Designing a minibinder against a Curtobacterium DUF3168 protein

The surface covered by the binder was a stretch of beta strands, with a loop at one side, on a DUF3168 domain-containing protein from Curtobacterium. The binder was a miniprotein of 93 residues. However believable they seem, all structures and binding effects here were computed, and none was measured.

The target sequence: MTPDSPVSQLITAIAELLDAAGVGVWSTTGTYSPDDVVIFRGTERPVDNAQIILNWVDTDQHPEITQGTGILQVAMKGTASNPGSVDDIGYAVFAALHGLTDQPAGSAVIVQCLRRNSVPMGQDDKLRKERADQFDVDVEWSPTSHRP

The starting binder: GFEKFGPSVDDEDESVFLAYKIKSEKDAKEVVEDIKKELKEYPDYIVEASVKADNLELAKKLIKLMKKEFKDYKLKVSEGQFMQFVISKNKNN

The predicted pose of the binder on its target:
Amino acid sequence: MTPDSPVSQLITAIAELLDAAGVGVWSTTGTYSPDDVVIFRGTERPVDNAQIILNWVDTDQHPEITQGTGILQVAMKGTASNPGSVDDIGYAVFAALHGLTDQPAGSAVIVQCLRRNSVPMGQDDKLRKERADQFDVDVEWSPTSHRP
Amino acid sequence: GFEKFGPSVDDEDESVFLAYKIKSEKDAKEVVEDIKKELKEYPDYIVEASVKADNLELAKKLIKLMKKEFKDYKLKVSEGQFMQFVISKNKNN
């Protein structure tokens, strides 16, 4: 059995932080109320709920020490009934994540998390507004064979 | 259709941010060409592109096309329908 990667643990920890802050609902069982803002990893889901979609890209990894950086992409979709909902979600995400320091996240530590960009991306075919925010994340990773 | 959001240029970080929505393979090819234009204008900058594809099959096609067209660059990508690409100059280019 392959354990979850440090990146998977990091994304889960971020999802749990957002849930704990009341920004959205992170559920391993997939059970949601209609009014929930639902947090998913990877891709949006075919649900009517507002959504937060989390993705990660490594940007720089030091060859000799356990420090690196990445981009947390936070994609958001609001509700059709409230055109401003995506911006409210965006602020809630910003308030929960921007300025995090020394935050444990699975086997890693988020040294710093700062929002780099926030981009309105129009709306989908159901008239739900969309946004994409990118956070620059400095991470202290666990040791590996060539980065003790 | 093809929708573009950006560019947003950050001279301190030497980076260019772009975002796109694509609905077709034609759109995917247009994204590639648009990124090539930005790399030409900002040859030493990091280009970051967020791309939302209508479906996973289109996302996979774009990733394949990006890897082919930017094989001489350092290219990093998340997977899924809403992709984040990071493209930068290779040391030996």

At the start, the binder met this surface mainly with its own strands. Its F5, A19 and F82 gathered around target M121, while its K21 and K52 formed salt bridges with target E130. Each variant added mutations to the best design so far.

1. The first variant combined Q81E and Q84L. In a binder loop, Q81 had rested on target T43; on strand 5, Q84 had lain against target V57, I71 and Q134 and hydrogen-bonded to Q73. Predicted affinity increased, and both mutations were kept. L84 touched the same target residues without the hydrogen bond, while E81 stayed on T43, near the like charge of target E44. Leucine probably suited the greasy V57 and I71 better than glutamine had, though its effect was not isolated.

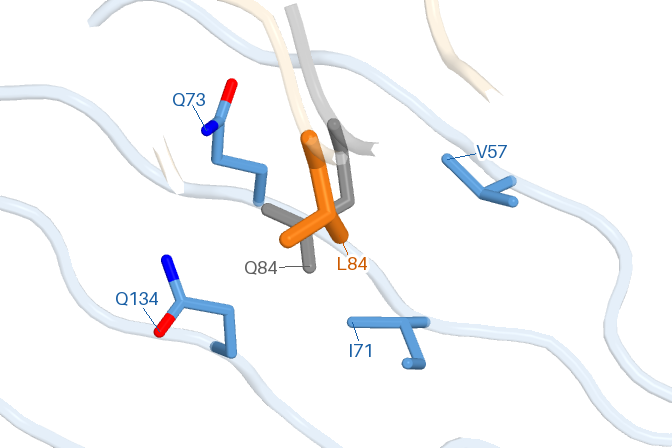
Q84L beside target V57, I71, Q73 and Q134, with the old side chain gray, the new one orange and target residues blue. These views use one predicted model apiece and draw its polar contacts as dashes; a bond that most other predictions lack is treated as absent in the text.

2. Next came E81I and V86S, replacing a loop contact with target T43 and a strand 5 contact with target T59. This variant scored far below the best design so far and was dropped. I81 only grazed T43, and S86 found no steady partner. Hydrogen bonds from binder S15 to target R116 and from the binder's M83 backbone to target Q73 also vanished, suggesting a wider loosening.

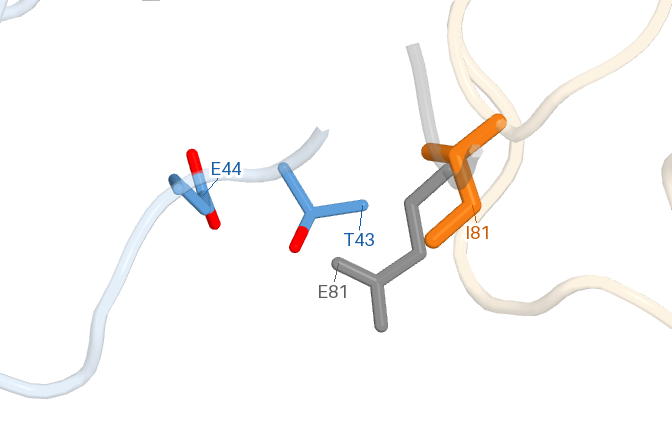
E81I with target T43 and E44.

3. F17M was paired with E79M. F17, on strand 2, had leaned on target R116 and N117, while loop residue E79 had brushed target N55. The pair ranked lower and was set aside. M17 held only N117, M79 made glancing contacts, and binder F82 lost target Q73 and A132. Thinner packing may have been the cost.

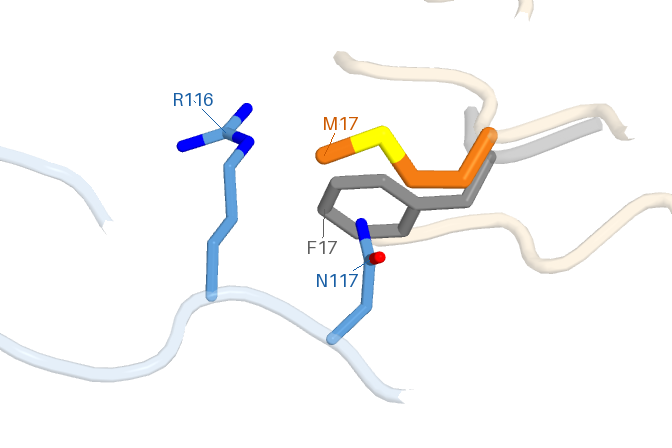
F17M with target R116 and N117.

4. F17M returned, now with F82M on strand 5, where the ring had contacted target Q73, A75, M121 and A132. Predicted affinity was essentially unchanged, and neither mutation was adopted. M82 retained all those partners except Q73, and M17 moved to target V119. Methionine seemed a passable substitute for either ring, which cast suspicion on E79M in the previous variant, although compensation here remained possible.

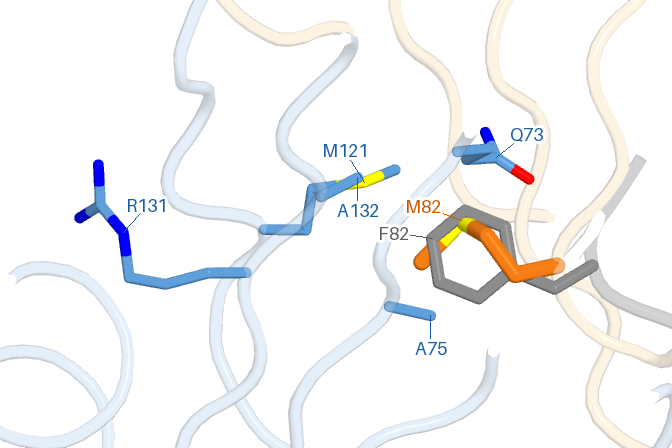
F82M among target Q73, A75, M121 and A132.

5. F82D replaced the same ring, alongside K76A on strand 4, where lysine had skimmed target V57, D58 and T59. The variant came out behind in the prediction and was discarded. A76 remained marginal. D82 left the ring's partners and hydrogen-bonded to the backbone of target E44, close to that residue's negative charge. Exchanging hydrophobic packing for charge repulsion was a likely penalty.

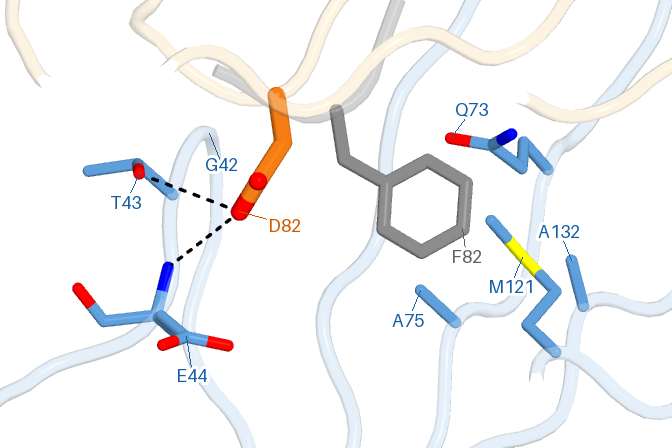
F82D with target E44, Q73, A75, M121 and A132.

6. K76L and V77Y changed neighbours on strand 4, both previously in light contact around target V57. This variant ranked higher and became the best design so far. L76 settled against target T59, Y77 still hardly reached V57, and the binder's F82 backbone gained a hydrogen bond to target N55. Leucine against threonine's methyl group may have helped, as may a small shift in how the strands met.

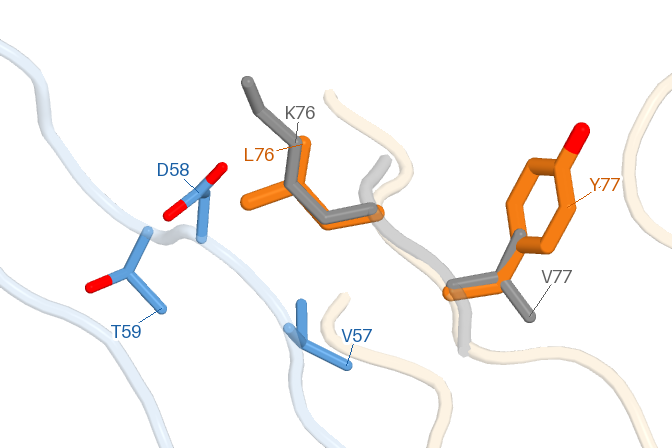
K76L and V77Y beside target V57, D58 and T59.

7. P7M and Y20I followed. P7, on strand 1, had made no lasting target contact, and Y20, on strand 2, had just reached target M121. Predicted affinity increased, so both were carried forward. Neither new side chain added a contact. Elsewhere, binder L56 gained target T43 while binder A19 and K21 lost their packing against M121, among other shifts. The contacts did not clearly explain the gain.

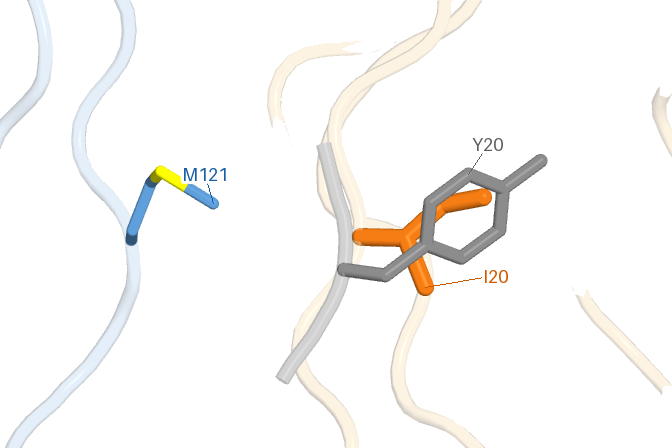
Y20I near target M121.

8. F5Y was combined with M83S. F5, on strand 1, had covered target M121 and G122, and M83, on strand 5, had made a backbone hydrogen bond to target Q73. Predicted affinity decreased sharply, and the variant was dropped. Y5 kept the ring's contacts, but S83 lost the hydrogen bond, and neighbouring F82 left target I53 and E130. Serine has the same backbone atoms, so methionine's side chain may have been holding that strand in position.

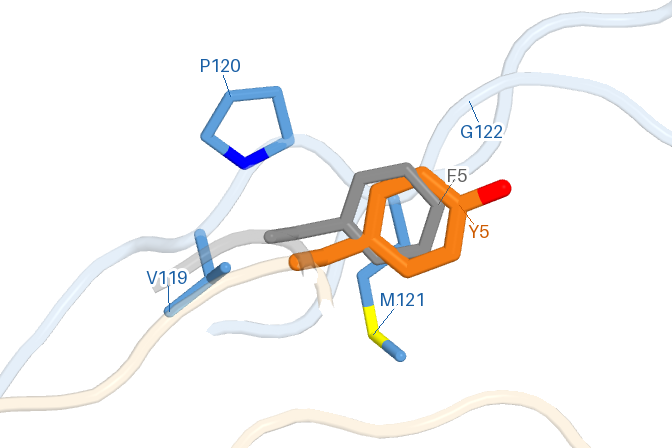
F5Y with target V119, P120, M121 and G122.

9. On strand 3, E48N and S50T replaced a salt bridge partner of target R116 and a hydrogen bond partner of target Q73, respectively. The variant came out ahead in the prediction, and both mutations stayed. N48 and T50 each hydrogen-bonded to target Q134, and T50 also pressed against target M121. Threonine's hydroxyl and methyl groups plausibly suited this boundary between polar and greasy surface, though either mutation could have driven the gain.

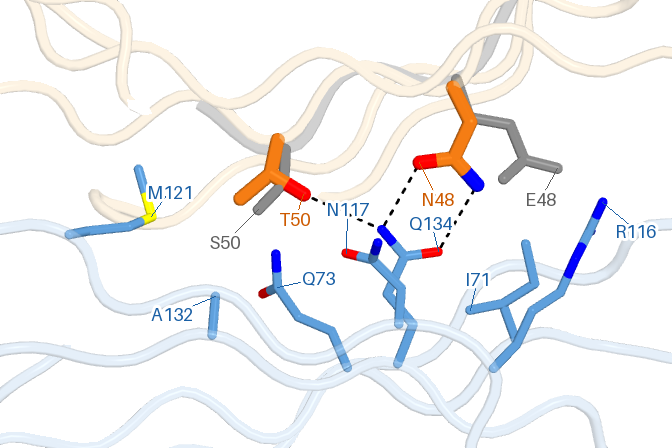
S50T and E48N with target Q73, R116, M121 and Q134.

10. K52R and V86I were both conservative mutations. K52, on strand 3, had bridged target E44 and E130 near the positive K77, and V86 had by now only a faint contact with target I71. The variant scored about level with the best design so far, which was retained. R52 preserved both salt bridges, and I86 met I71 more fully, while binder L84 lost target Q134. Either positive side chain appeared to serve.

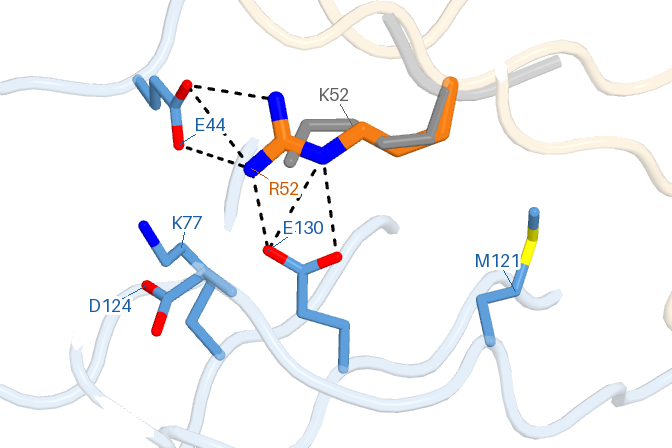
K52R among target E44, K77 and E130.

11. F5V shrank the residue over target M121 and G122, while A19I enlarged the strand 2 residue against target V119. The pair ranked far lower and was not kept. V5 merely brushed target P120, I19 stayed on V119, and binder D13, S15 and F17 all lost target R116. Lost coverage at position 5, crowding at position 19, or both could have unseated this side of the binder.

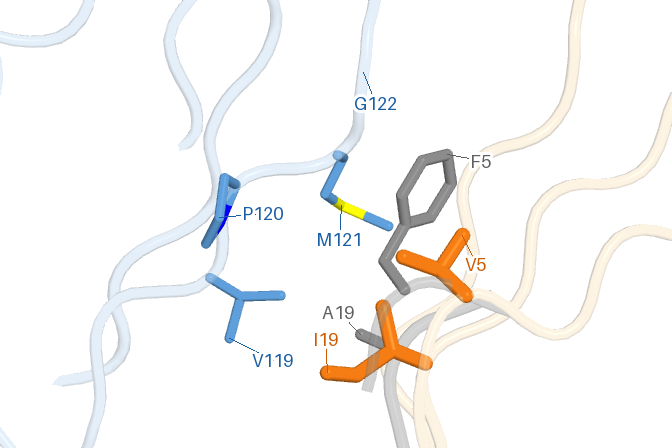
F5V and A19I with target V119, P120, M121 and G122.

12. L56M and L84V exchanged two leucines, one on helix 2 touching target T43, the other against target V57, I71 and Q134. Predicted affinity decreased steeply, so the leucines stayed. M56 had no stable contact, and V84 reached only the polar target residues Q73 and Q134. Valine was probably too short for the hydrophobic patch, although losing T43 may also have mattered.

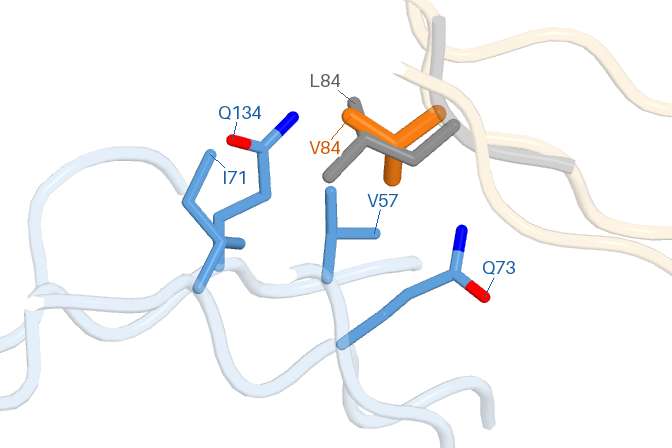
L84V with target V57, I71, Q73 and Q134.

13. F5I and N48Y altered the ring over target M121 and G122 and the amide bonded to target Q134. This variant scored below the best design so far and was left behind. I5 kept only M121, and Y48 traded the hydrogen bond for contact with target I71 and R116. Binder D13 and S15 lost their polar links to R116, perhaps disturbed by the bulky tyrosine.

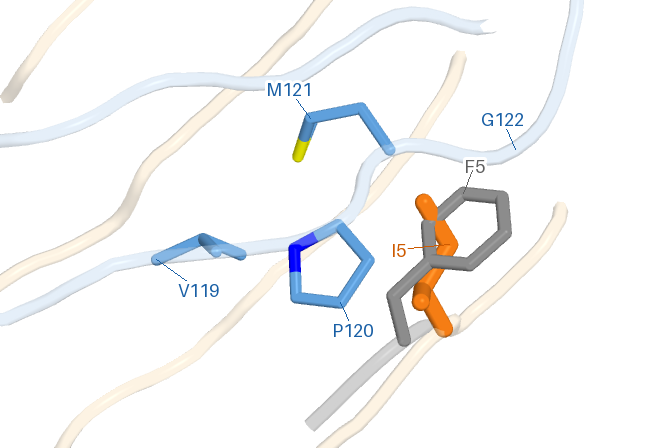
F5I beside target V119, P120, M121 and G122.

14. L56I came with S78F. L56 had rested on target T43, and S78, on strand 4, on target N55. The variant finished far behind in the prediction and was rejected. I56 scarcely reached T43, whereas F78 spread across target N55, V57 and Q73. Binder D13 and S15 again lost target R116, so the added ring may have gained local contact by tilting the binder.

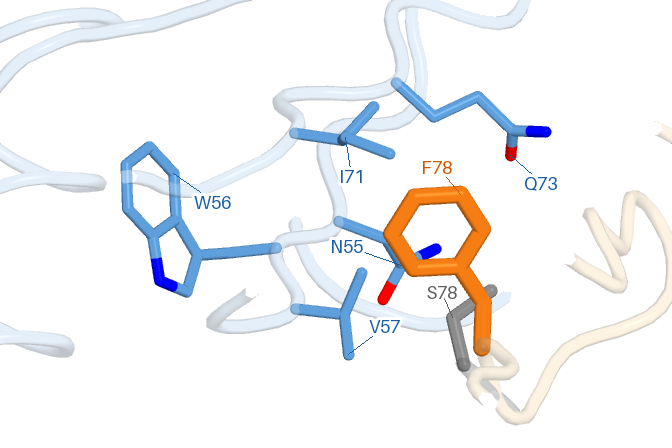
S78F with target N55, V57 and Q73.

15. A19D and E79L changed the alanine against target V119 and the loop glutamate lightly touching target G42 and N55. The result ranked much lower, and neither was kept. Both positions retained their neighbours, but binder N48 switched from target Q134 to R116, which binder D13 and S15 released. Placing a charge against hydrophobic V119 was a likely cost, though the loss of E79 could have contributed.

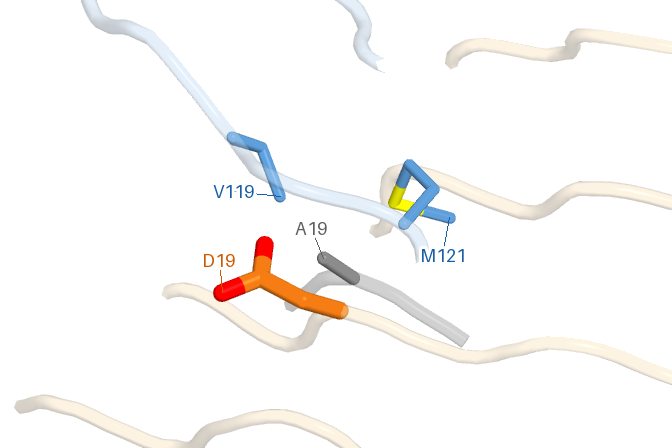
A19D near target V119 and M121.

16. F5L and S15V replaced the ring on target M121 and G122 and the strand 2 serine hydrogen-bonded to target R116. Predicted affinity held roughly steady, and the best design so far stood. L5 kept M121, V15 only grazed R116, and binder K74 gained a hydrogen bond to the backbone of target T59. Apparently neither the ring nor the serine's bond was indispensable.

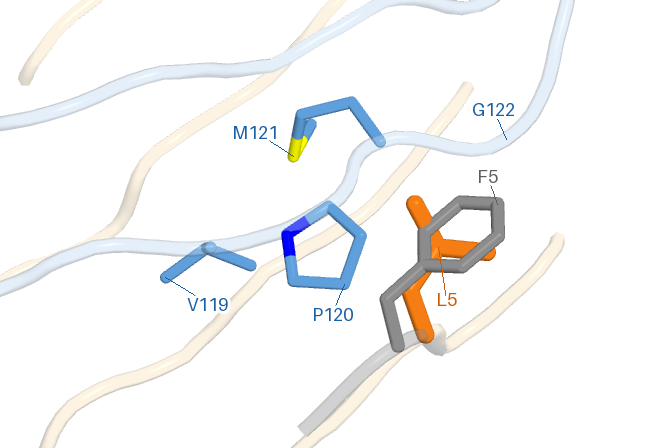
F5L with target V119, P120, M121 and G122.

The best design overall was variant 9, which carried P7M, Y20I, E48N, S50T, K76L, V77Y, Q81E and Q84L. It ranked far higher than the start, and its interface was predicted with confidence.

Its sequence: GFEKFGMSVDDEDESVFLAIKIKSEKDAKEVVEDIKKELKEYPDYIVNATVKADNLELAKKLIKLMKKEFKDYKLLYSEGEFMLFVISKNKNN

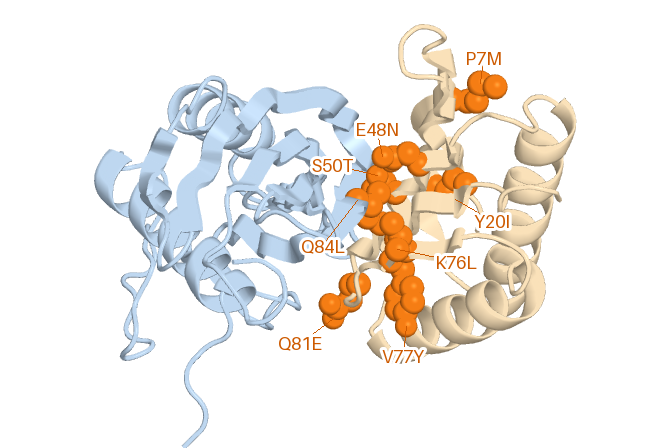
The final complex, with the target pale blue, the binder pale orange and side chains that differ from the start as orange spheres.

So what did this target want? Because mutations came in pairs, single-position preferences remained inferences. The predictions favored hydrophobic binder residues with enough reach: L84 against target V57 and I71, L76 against target T59, and L56 against target T43. Binder position 82 accepted phenylalanine or methionine near target A75, and position 5 phenylalanine or leucine over target M121.

Around these, the predictions favored compact polar residues at binder positions 48 and 50 for target Q134, and positive ones at 21 and 52 for target E130, with 52 also reaching E44. They favored keeping binder M83, with its backbone bond to target Q73, and the salt bridge from binder D13 to target R116. The changes to avoid, as seen in lower-ranking variants, included aspartate at binder positions 19 or 82, extra bulk at 19, 48 or 78, valine at 5 or 84, serine at 83 or 86, and greasy replacements for E79.